Engineer: The target is a coiled-coil protein from Legionella, possibly just one domain of it, and the binder is a 68-residue minibinder.

Target sequence: MRFFSQLPPLQLYKTLYQMTLEELEGLNRSYEPEFVQLGMREAEEERNLAEYRREMATLRSHQENHNPPELSAQITTFVLAIKASEKKLETIQQEVAALTNELRKVNAVLAQKRKETIQHPQEKYSPAPTSPNSP

Starting binder: MSREERRYRRFFRQANRLLAERAASPPRPPEPREGDPEAGAAILAWLREVDGLEGEYQRLKRRFRASQ

Backbone model:
């Protein structure tokens, strides 16, 4: 859910500030499934890439002594797997960066809204003008 | 829910706590107002401070990954 990733920073802030505390807390929680899935996929792909690189290094050391066609073909397979894994990891990392960027801003506005609620406790009971982001 | 999923959910909550705690430190930005460039500039400066938290998040992530 990348609703805010394309907004200019000031417009993003204005949009978040218009939301109620309850809406912001809900929005913040809504990032959890994607955060978890991207994190797990990133870790898995990092492990895959490290394994491919380790295995290819072993095969290349054998190639220095004897280079039959099947060894060369196997190395080519790992080269392709490494390139595919690197591209996939780059995409995952870009999505993680975009997600954490939004998460930082949502948490920042949440913190601001919580300070406003503490400073004006009577307004939480009445949806008064000092909570300007009530829908 | 898998054990790994539960572990990452705890990490999400830790990351949220860190970001919320650190974002509460800078001076509060003014309320956004139409046609007020000084308020806009203050808000943008505050968001730049918030963006500076990326390094702290990355350090938390490294510790999380190393703990397994």
């Amino acid at each position: 859910m990348r609703f805010f990733s394309q907004l200019p920073p000031l417009q993003l802030y204005k949009t978040l500030y218009q939301m109620t505390l309850e809406e912001l807390e809900g929005l913040n929680r809504s990032y959890e499934p994607e955060f978890v899935q991207l994190g797990m996929r990133e870790a898995e792909e990092e492990r895959n890439l490290a394994e491919y690189r380790r295995e290819m290094a072993t095969l290349r050391s054998h190639q220095e002594n004897h280079n039959p066609p099947e060894l060369s073909a196997q190395i080519t397979t790992f080269v392709l797997a490494i390139k595919a894994s690197e591209k996939k990891l780059e995409t995952i990392q870009q999505e993680v960066a975009a997600l954490t960027n939004e998460l930082r801003k949502v948490n920042a506005v949440l913190a601001q809204k919580r300070k406003e609620t503490i400073q004006h406790p009577q307004e939480k009971y009445s949806p008064a003008p000092t909570s300007p982001n009530s829908p | 829910m898998s054990r790994e999923e539960r572990r990452y959910r705890r990490f999400f909550r830790q990351a949220n706590r860190l970001l919320a705690e650190r974002a509460a430190s800078p001076p509060r930005p003014p309320e956004p107002r139409e046609g007020d460039p000084e308020a806009g500039a203050a808000i943008l400066a505050w968001l730049r401070e918030v963006d500076g938290l990326e390094g702290e998040y990355q350090r938390l992530k490294r510790r999380f990954r190393a703990s397994q």

Where do they meet?

Analyst: On the target's helices. The binder's first helix lies against target Glu32, Phe35, Met40 and Leu103. A loop passes target Tyr13 and Tyr17, and the second helix runs from target Leu10 past Arg104 to Glu42. All structures and outcomes here are computed, and none has been checked by experiment.

Engineer: What happens if the binder takes asparagine 16 to threonine and leucine 47 to lysine, one in each helix?

Analyst: The pair is predicted to be severely deleterious. Originally, Asn16 hydrogen-bonds to target Asn107, and Leu47 rests against target Pro9 and Lys105. The variant cannot be placed reliably. A lysine might repel target Lys105, but either change could be responsible. The starting design remains the template, the best so far.

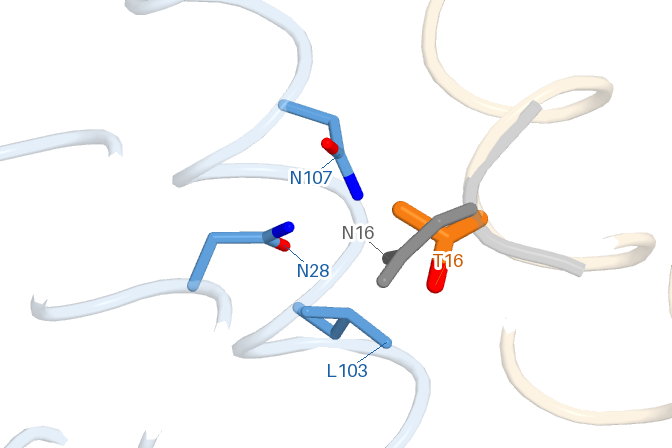
Asparagine 16 to threonine, with the old side chain gray, the new one orange, and target Asn28, Leu103 and Asn107 blue. Here and below, any dashes link polar atoms that lie close in one sampled model; only those that persist from model to model count as bonds in the text.

Engineer: And leucine 19 to tryptophan, in the first helix?

Analyst: This variant is expected to be a much weaker binder. Leucine touches target Leu103, Arg104 and Asn107, whereas tryptophan here meets Thr100 and Leu103. Binder Tyr8 also loses its hydrogen bond to the backbone of target Gly39, suggesting that the bulky ring shifts the helix in this setting.

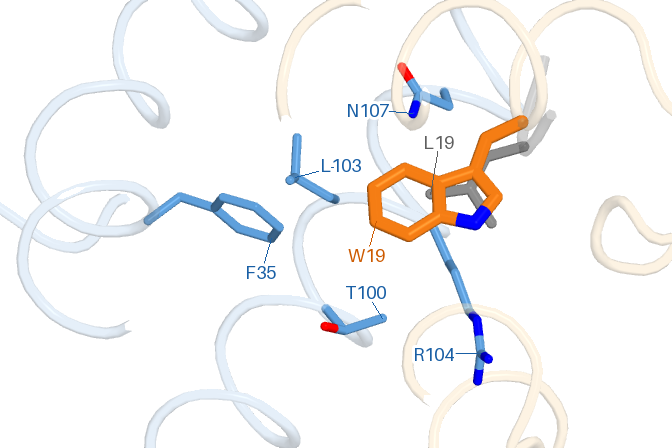
Leucine 19 to tryptophan, beside target Thr100, Leu103, Arg104 and Asn107.

Engineer: What about phenylalanine 12 to histidine in the first helix, with glutamate 54 to lysine in the second?

Analyst: Together they are predicted to be neutral, so the template stays. Histidine keeps the contacts with target Glu32 and Phe35 but gives up Tyr31 and Leu103. Lysine only grazes target Arg104, where glutamate forms a salt bridge. New contacts, including a hydrogen bond from binder Asn16 to target Asn28, may compensate.

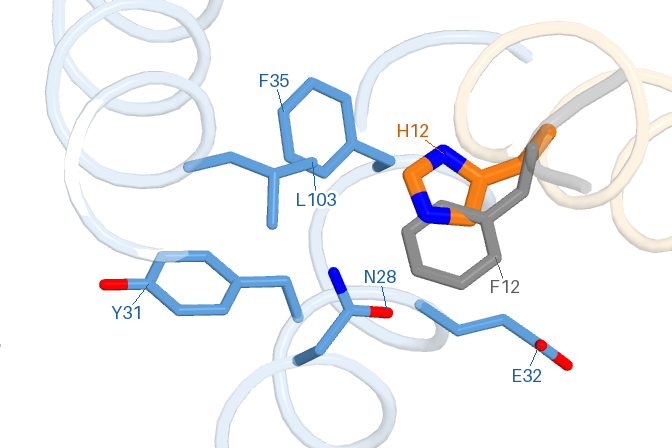
Phenylalanine 12 to histidine, among target Tyr31, Glu32, Phe35 and Leu103.

Engineer: How does glutamate 54 to aspartate fare?

Analyst: It is predicted to improve binding and enters the template. Aspartate keeps the salt bridge to target Arg104 and also nestles against that residue, while the backbone of binder Ala23 gains a hydrogen bond to target Gln112. The same charge on a shorter side chain probably allows a closer fit.

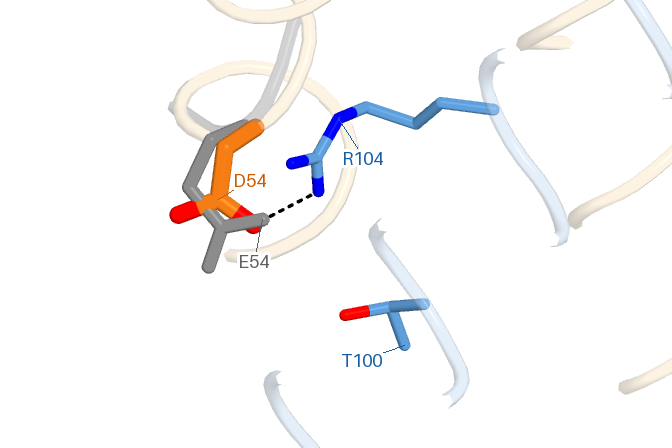
Glutamate 54 to aspartate, near target Thr100 and Arg104.

Engineer: Suppose the first helix takes phenylalanine 11 to threonine and phenylalanine 12 to tyrosine.

Analyst: That is expected to reduce affinity sharply. Both phenylalanines lie against target Phe35, and Phe12 also reaches target Tyr31, Glu32 and Leu103. No dependable bound arrangement emerges for the variant. Removing one ring and adding a hydroxyl to the other may spoil a largely nonpolar cluster.

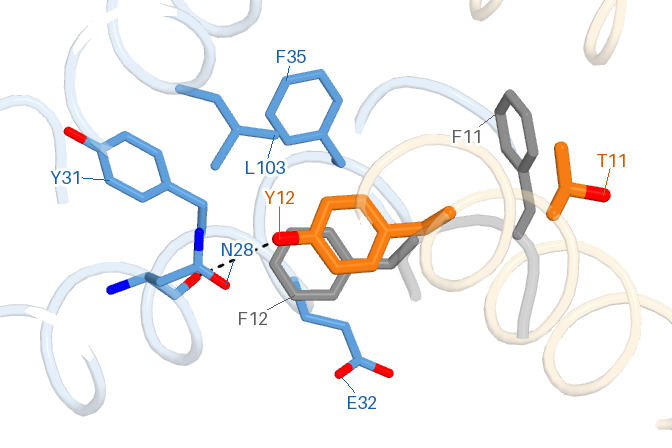
Phenylalanine 11 to threonine and phenylalanine 12 to tyrosine, with target Tyr31, Glu32, Phe35 and Leu103.

Engineer: What of glutamate 5 to tryptophan in the first helix, plus proline 32 to arginine in the loop?

Analyst: They are predicted to impair binding badly. Tryptophan touches target Val36 and Met40, just as glutamate does in the template. Arginine, however, finds no lasting partner, while proline sits against target Tyr13, Lys14 and Tyr17. Losing that rigid loop anchor is a plausible cause, though the changes are not separated.

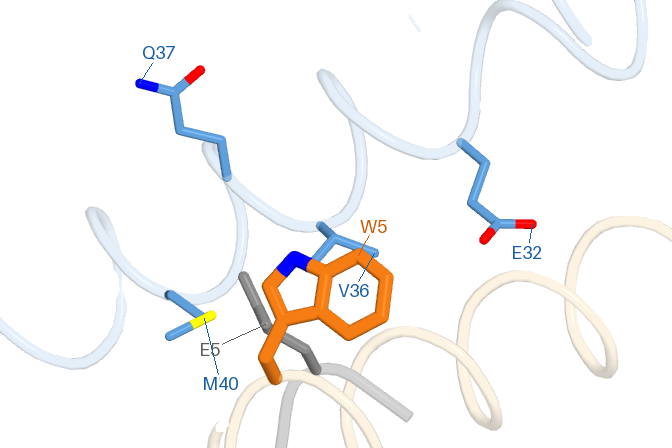
Glutamate 5 to tryptophan, beside target Val36 and Met40.

Engineer: And leucine 19 to tryptophan together with glycine 40 to threonine, in the second helix?

Analyst: This variant is expected to be a stronger binder, and both changes carry forward. Trp19 now keeps leucine's contacts with target Leu103, Arg104 and Asn107 and adds Thr100. Thr40 settles against target Leu10, which glycine hardly reaches. The earlier tryptophan variant lacks both Thr40 and Asp54, so the ring's value seems to depend on its surroundings, and neither new change earns the credit alone.

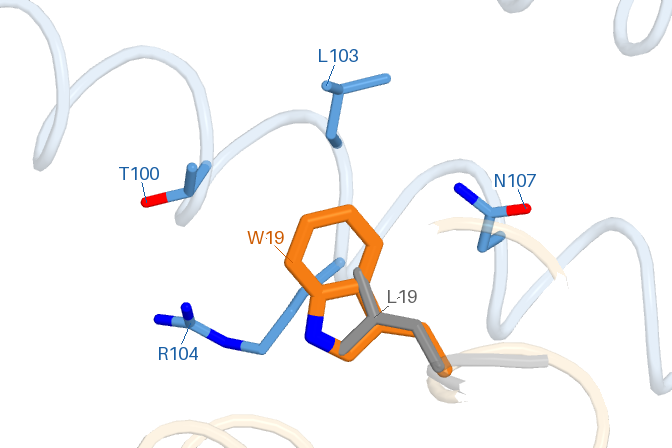
Leucine 19 to tryptophan, with target Thr100, Leu103, Arg104 and Asn107.

Engineer: How about arginine 28 to lysine in the loop and isoleucine 43 to histidine in the second helix?

Analyst: The combination is predicted to be deleterious. Lysine keeps target Gln112 but trades Glu116 for Tyr17. Histidine retains target Tyr13 and loses Leu10, and binder Pro29 and Pro32 slip off target Tyr13 and Tyr17, respectively. Poorer nonpolar packing in this region may explain the result.

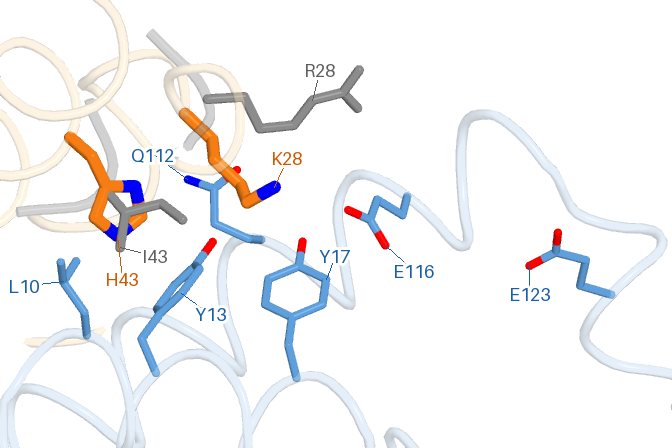
Arginine 28 to lysine and isoleucine 43 to histidine, with target Leu10, Tyr13, Tyr17, Gln112 and Glu116.

Engineer: What does alanine 15 to threonine do in the first helix?

Analyst: It is expected to leave affinity about the same and is not kept. Threonine leans on target Phe35, which alanine only brushes, but the added contact brings no evident benefit.

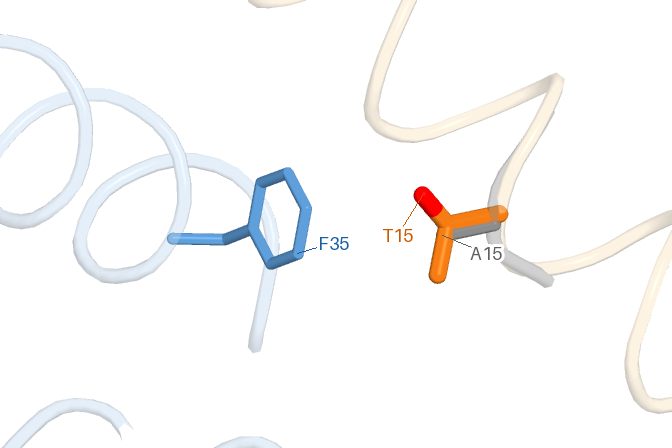
Alanine 15 to threonine, next to target Phe35.

Engineer: And glutamate 34 to aspartate in the loop, with tryptophan 46 to tyrosine in the second helix?

Analyst: These are expected to enhance affinity, and both join the template. Asp34 forms a salt bridge with target Lys14, which glutamate scarcely meets. Tryptophan lies against target Tyr13, Ala108, Val109 and Gln112; tyrosine keeps Ala108 and hydrogen-bonds to Gln112. Well-placed polar pairings may outweigh the lost packing, though each change's share is unknown.

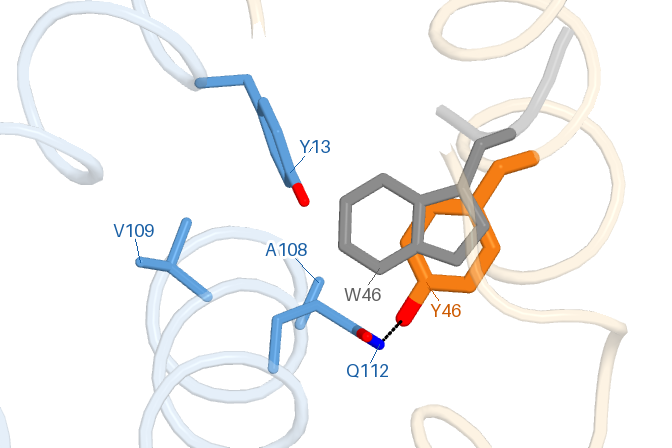
Tryptophan 46 to tyrosine, among target Tyr13, Ala108, Val109 and Gln112.

Engineer: What about alanine 15 to tyrosine?

Analyst: That change is predicted to impair binding. Tyrosine reaches well beyond alanine to cover target Phe35 and Leu103, but binder Phe12 and Trp19 both lose Leu103, and Trp19 also loses target Thr100. Threonine is tolerated here, so the larger ring probably crowds its neighbors.

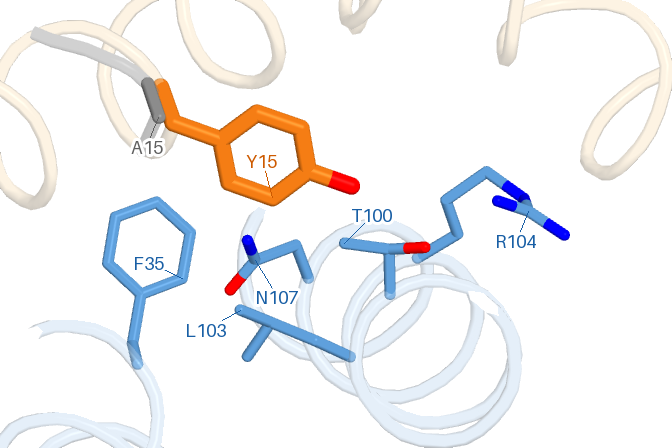
Alanine 15 to tyrosine, near target Phe35, Thr100 and Leu103.

Engineer: Take phenylalanine 11 to histidine, with valine 50 to arginine in the second helix. What follows?

Analyst: A far weaker binder is expected. The local contacts don't explain it: position 11 still meets target Phe35, and position 50 still only skims target Arg104. Elsewhere, binder Tyr46 loses its hydrogen bond to target Gln112. Placing one arginine near another could be unfavorable, but that is conjecture.

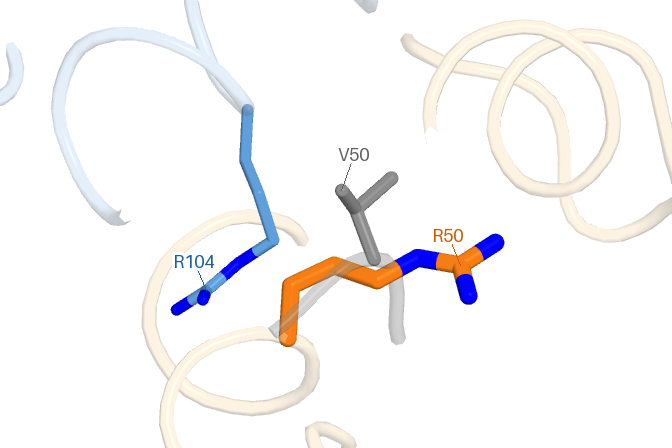
Valine 50 to arginine, beside target Arg104.

Engineer: How do arginine 9 to methionine, in the first helix, and leucine 47 to glycine fare?

Analyst: They are predicted to be strongly deleterious. Methionine still touches target Glu32 but cannot form arginine's salt bridge, although binder Arg13 picks one up. Glycine abandons leucine's contacts with target Pro9, Tyr13 and Lys105, and it tends to destabilize helices. Both changes may contribute.

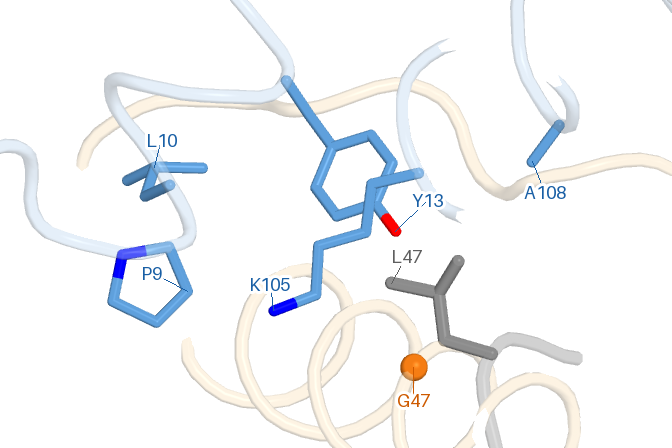
Leucine 47 to glycine, with target Pro9, Tyr13 and Lys105.

Engineer: And tyrosine 8 to serine with alanine 20 to threonine, both in the first helix?

Analyst: The pair is expected to reduce affinity greatly. Tyrosine spans target Val36, Gly39 and Met40 and hydrogen-bonds to the Gly39 backbone; serine keeps only Val36. Threonine exchanges alanine's glancing contact with target Asn107 and Arg114 for packing against Ala111. The missing ring is the likelier cause, though it is not isolated.

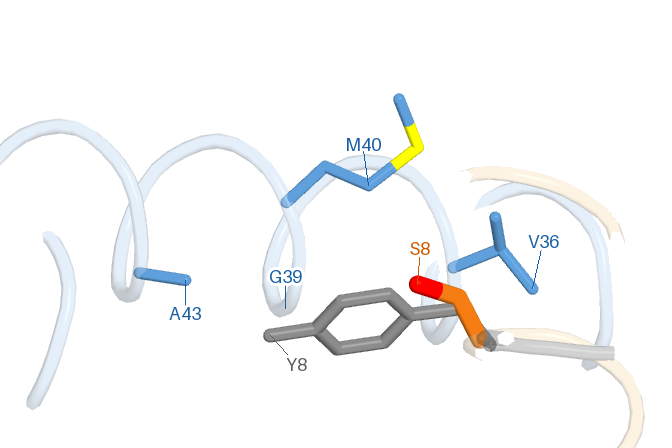
Tyrosine 8 to serine, near target Val36, Gly39 and Met40.

Engineer: What does phenylalanine 12 to aspartate do?

Analyst: By itself, it is predicted to impair binding drastically. Phenylalanine fits among target Tyr31, Glu32, Phe35 and Leu103, while the variant has no trustworthy placement. A short acid probably suits neither the nonpolar surface nor the negative Glu32. Histidine, tolerated in the earlier pair, at least retains a ring and is mostly uncharged.

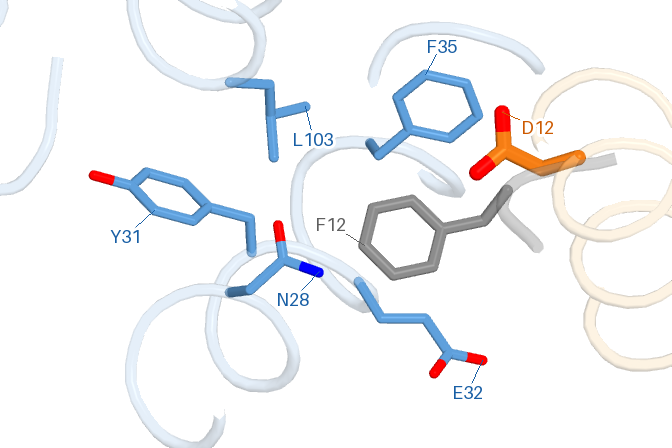
Phenylalanine 12 to aspartate, laid onto the template's pose, with target Tyr31, Glu32, Phe35 and Leu103.

Engineer: How about tyrosine 8 to tryptophan with arginine 28 to lysine?

Analyst: This variant is predicted to be neutral, and the template stands. Tryptophan loses the hydrogen bond to target Gly39 but still covers Val36, Gly39 and Met40, and adds Phe35. Lysine keeps the salt bridge to target Glu116 while losing Lys115 and Gln119. Set beside the serine variant, this suggests that aromatic coverage matters more at position 8 than the hydroxyl.

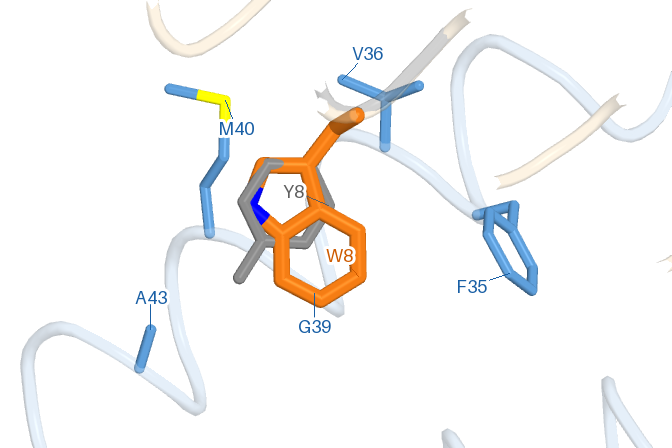
Tyrosine 8 to tryptophan, against target Phe35, Val36, Gly39 and Met40.

Engineer: Which design comes out best overall?

Analyst: The template carrying leucine 19 to tryptophan, glutamate 34 to aspartate, glycine 40 to threonine, tryptophan 46 to tyrosine and glutamate 54 to aspartate. It is expected to be a much stronger binder than the start, and its interface is predicted with confidence.

Final binder: MSREERRYRRFFRQANRLWAERAASPPRPPEPRDGDPEATAAILAYLREVDGLDGEYQRLKRRFRASQ

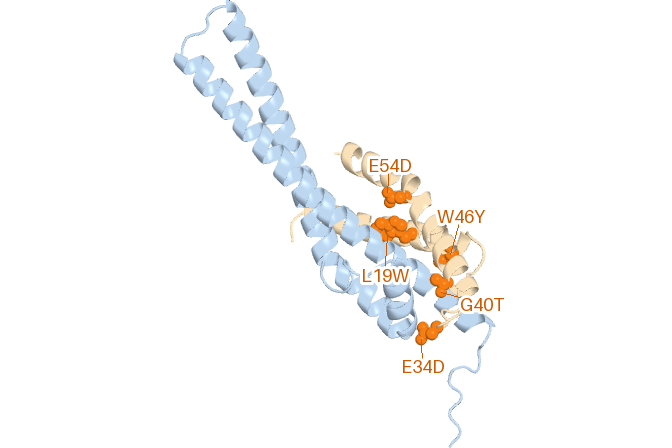
The final complex, with the target pale blue, the binder pale orange and the side chains that differ from the start as orange spheres.

Engineer: So what does this target want from a binder?

Analyst: The predictions favor an aromatic face on the first helix: tyrosine or tryptophan at position 8 over target Val36, Gly39 and Met40, and phenylalanines at 11 and 12 against target Phe35. Binder position 15 is best kept small, and Trp19 is favored only in the company of Thr40 and Asp54. Around target Leu10 and Tyr13, they favor close packing from binder Pro32, Thr40, Ile43 and Leu47.

The favored design also matches charges, pairing binder Asp54 with target Arg104, binder Asp34 with target Lys14, and binder Arg9 with target Glu32, while binder Tyr46 hydrogen-bonds to target Gln112. The predictions argue against an acid at binder position 12 or a large ring at 15. Less certainly, because those changes come in pairs, they also discourage shrinking Tyr8 or replacing Phe11, Pro32 or Leu47.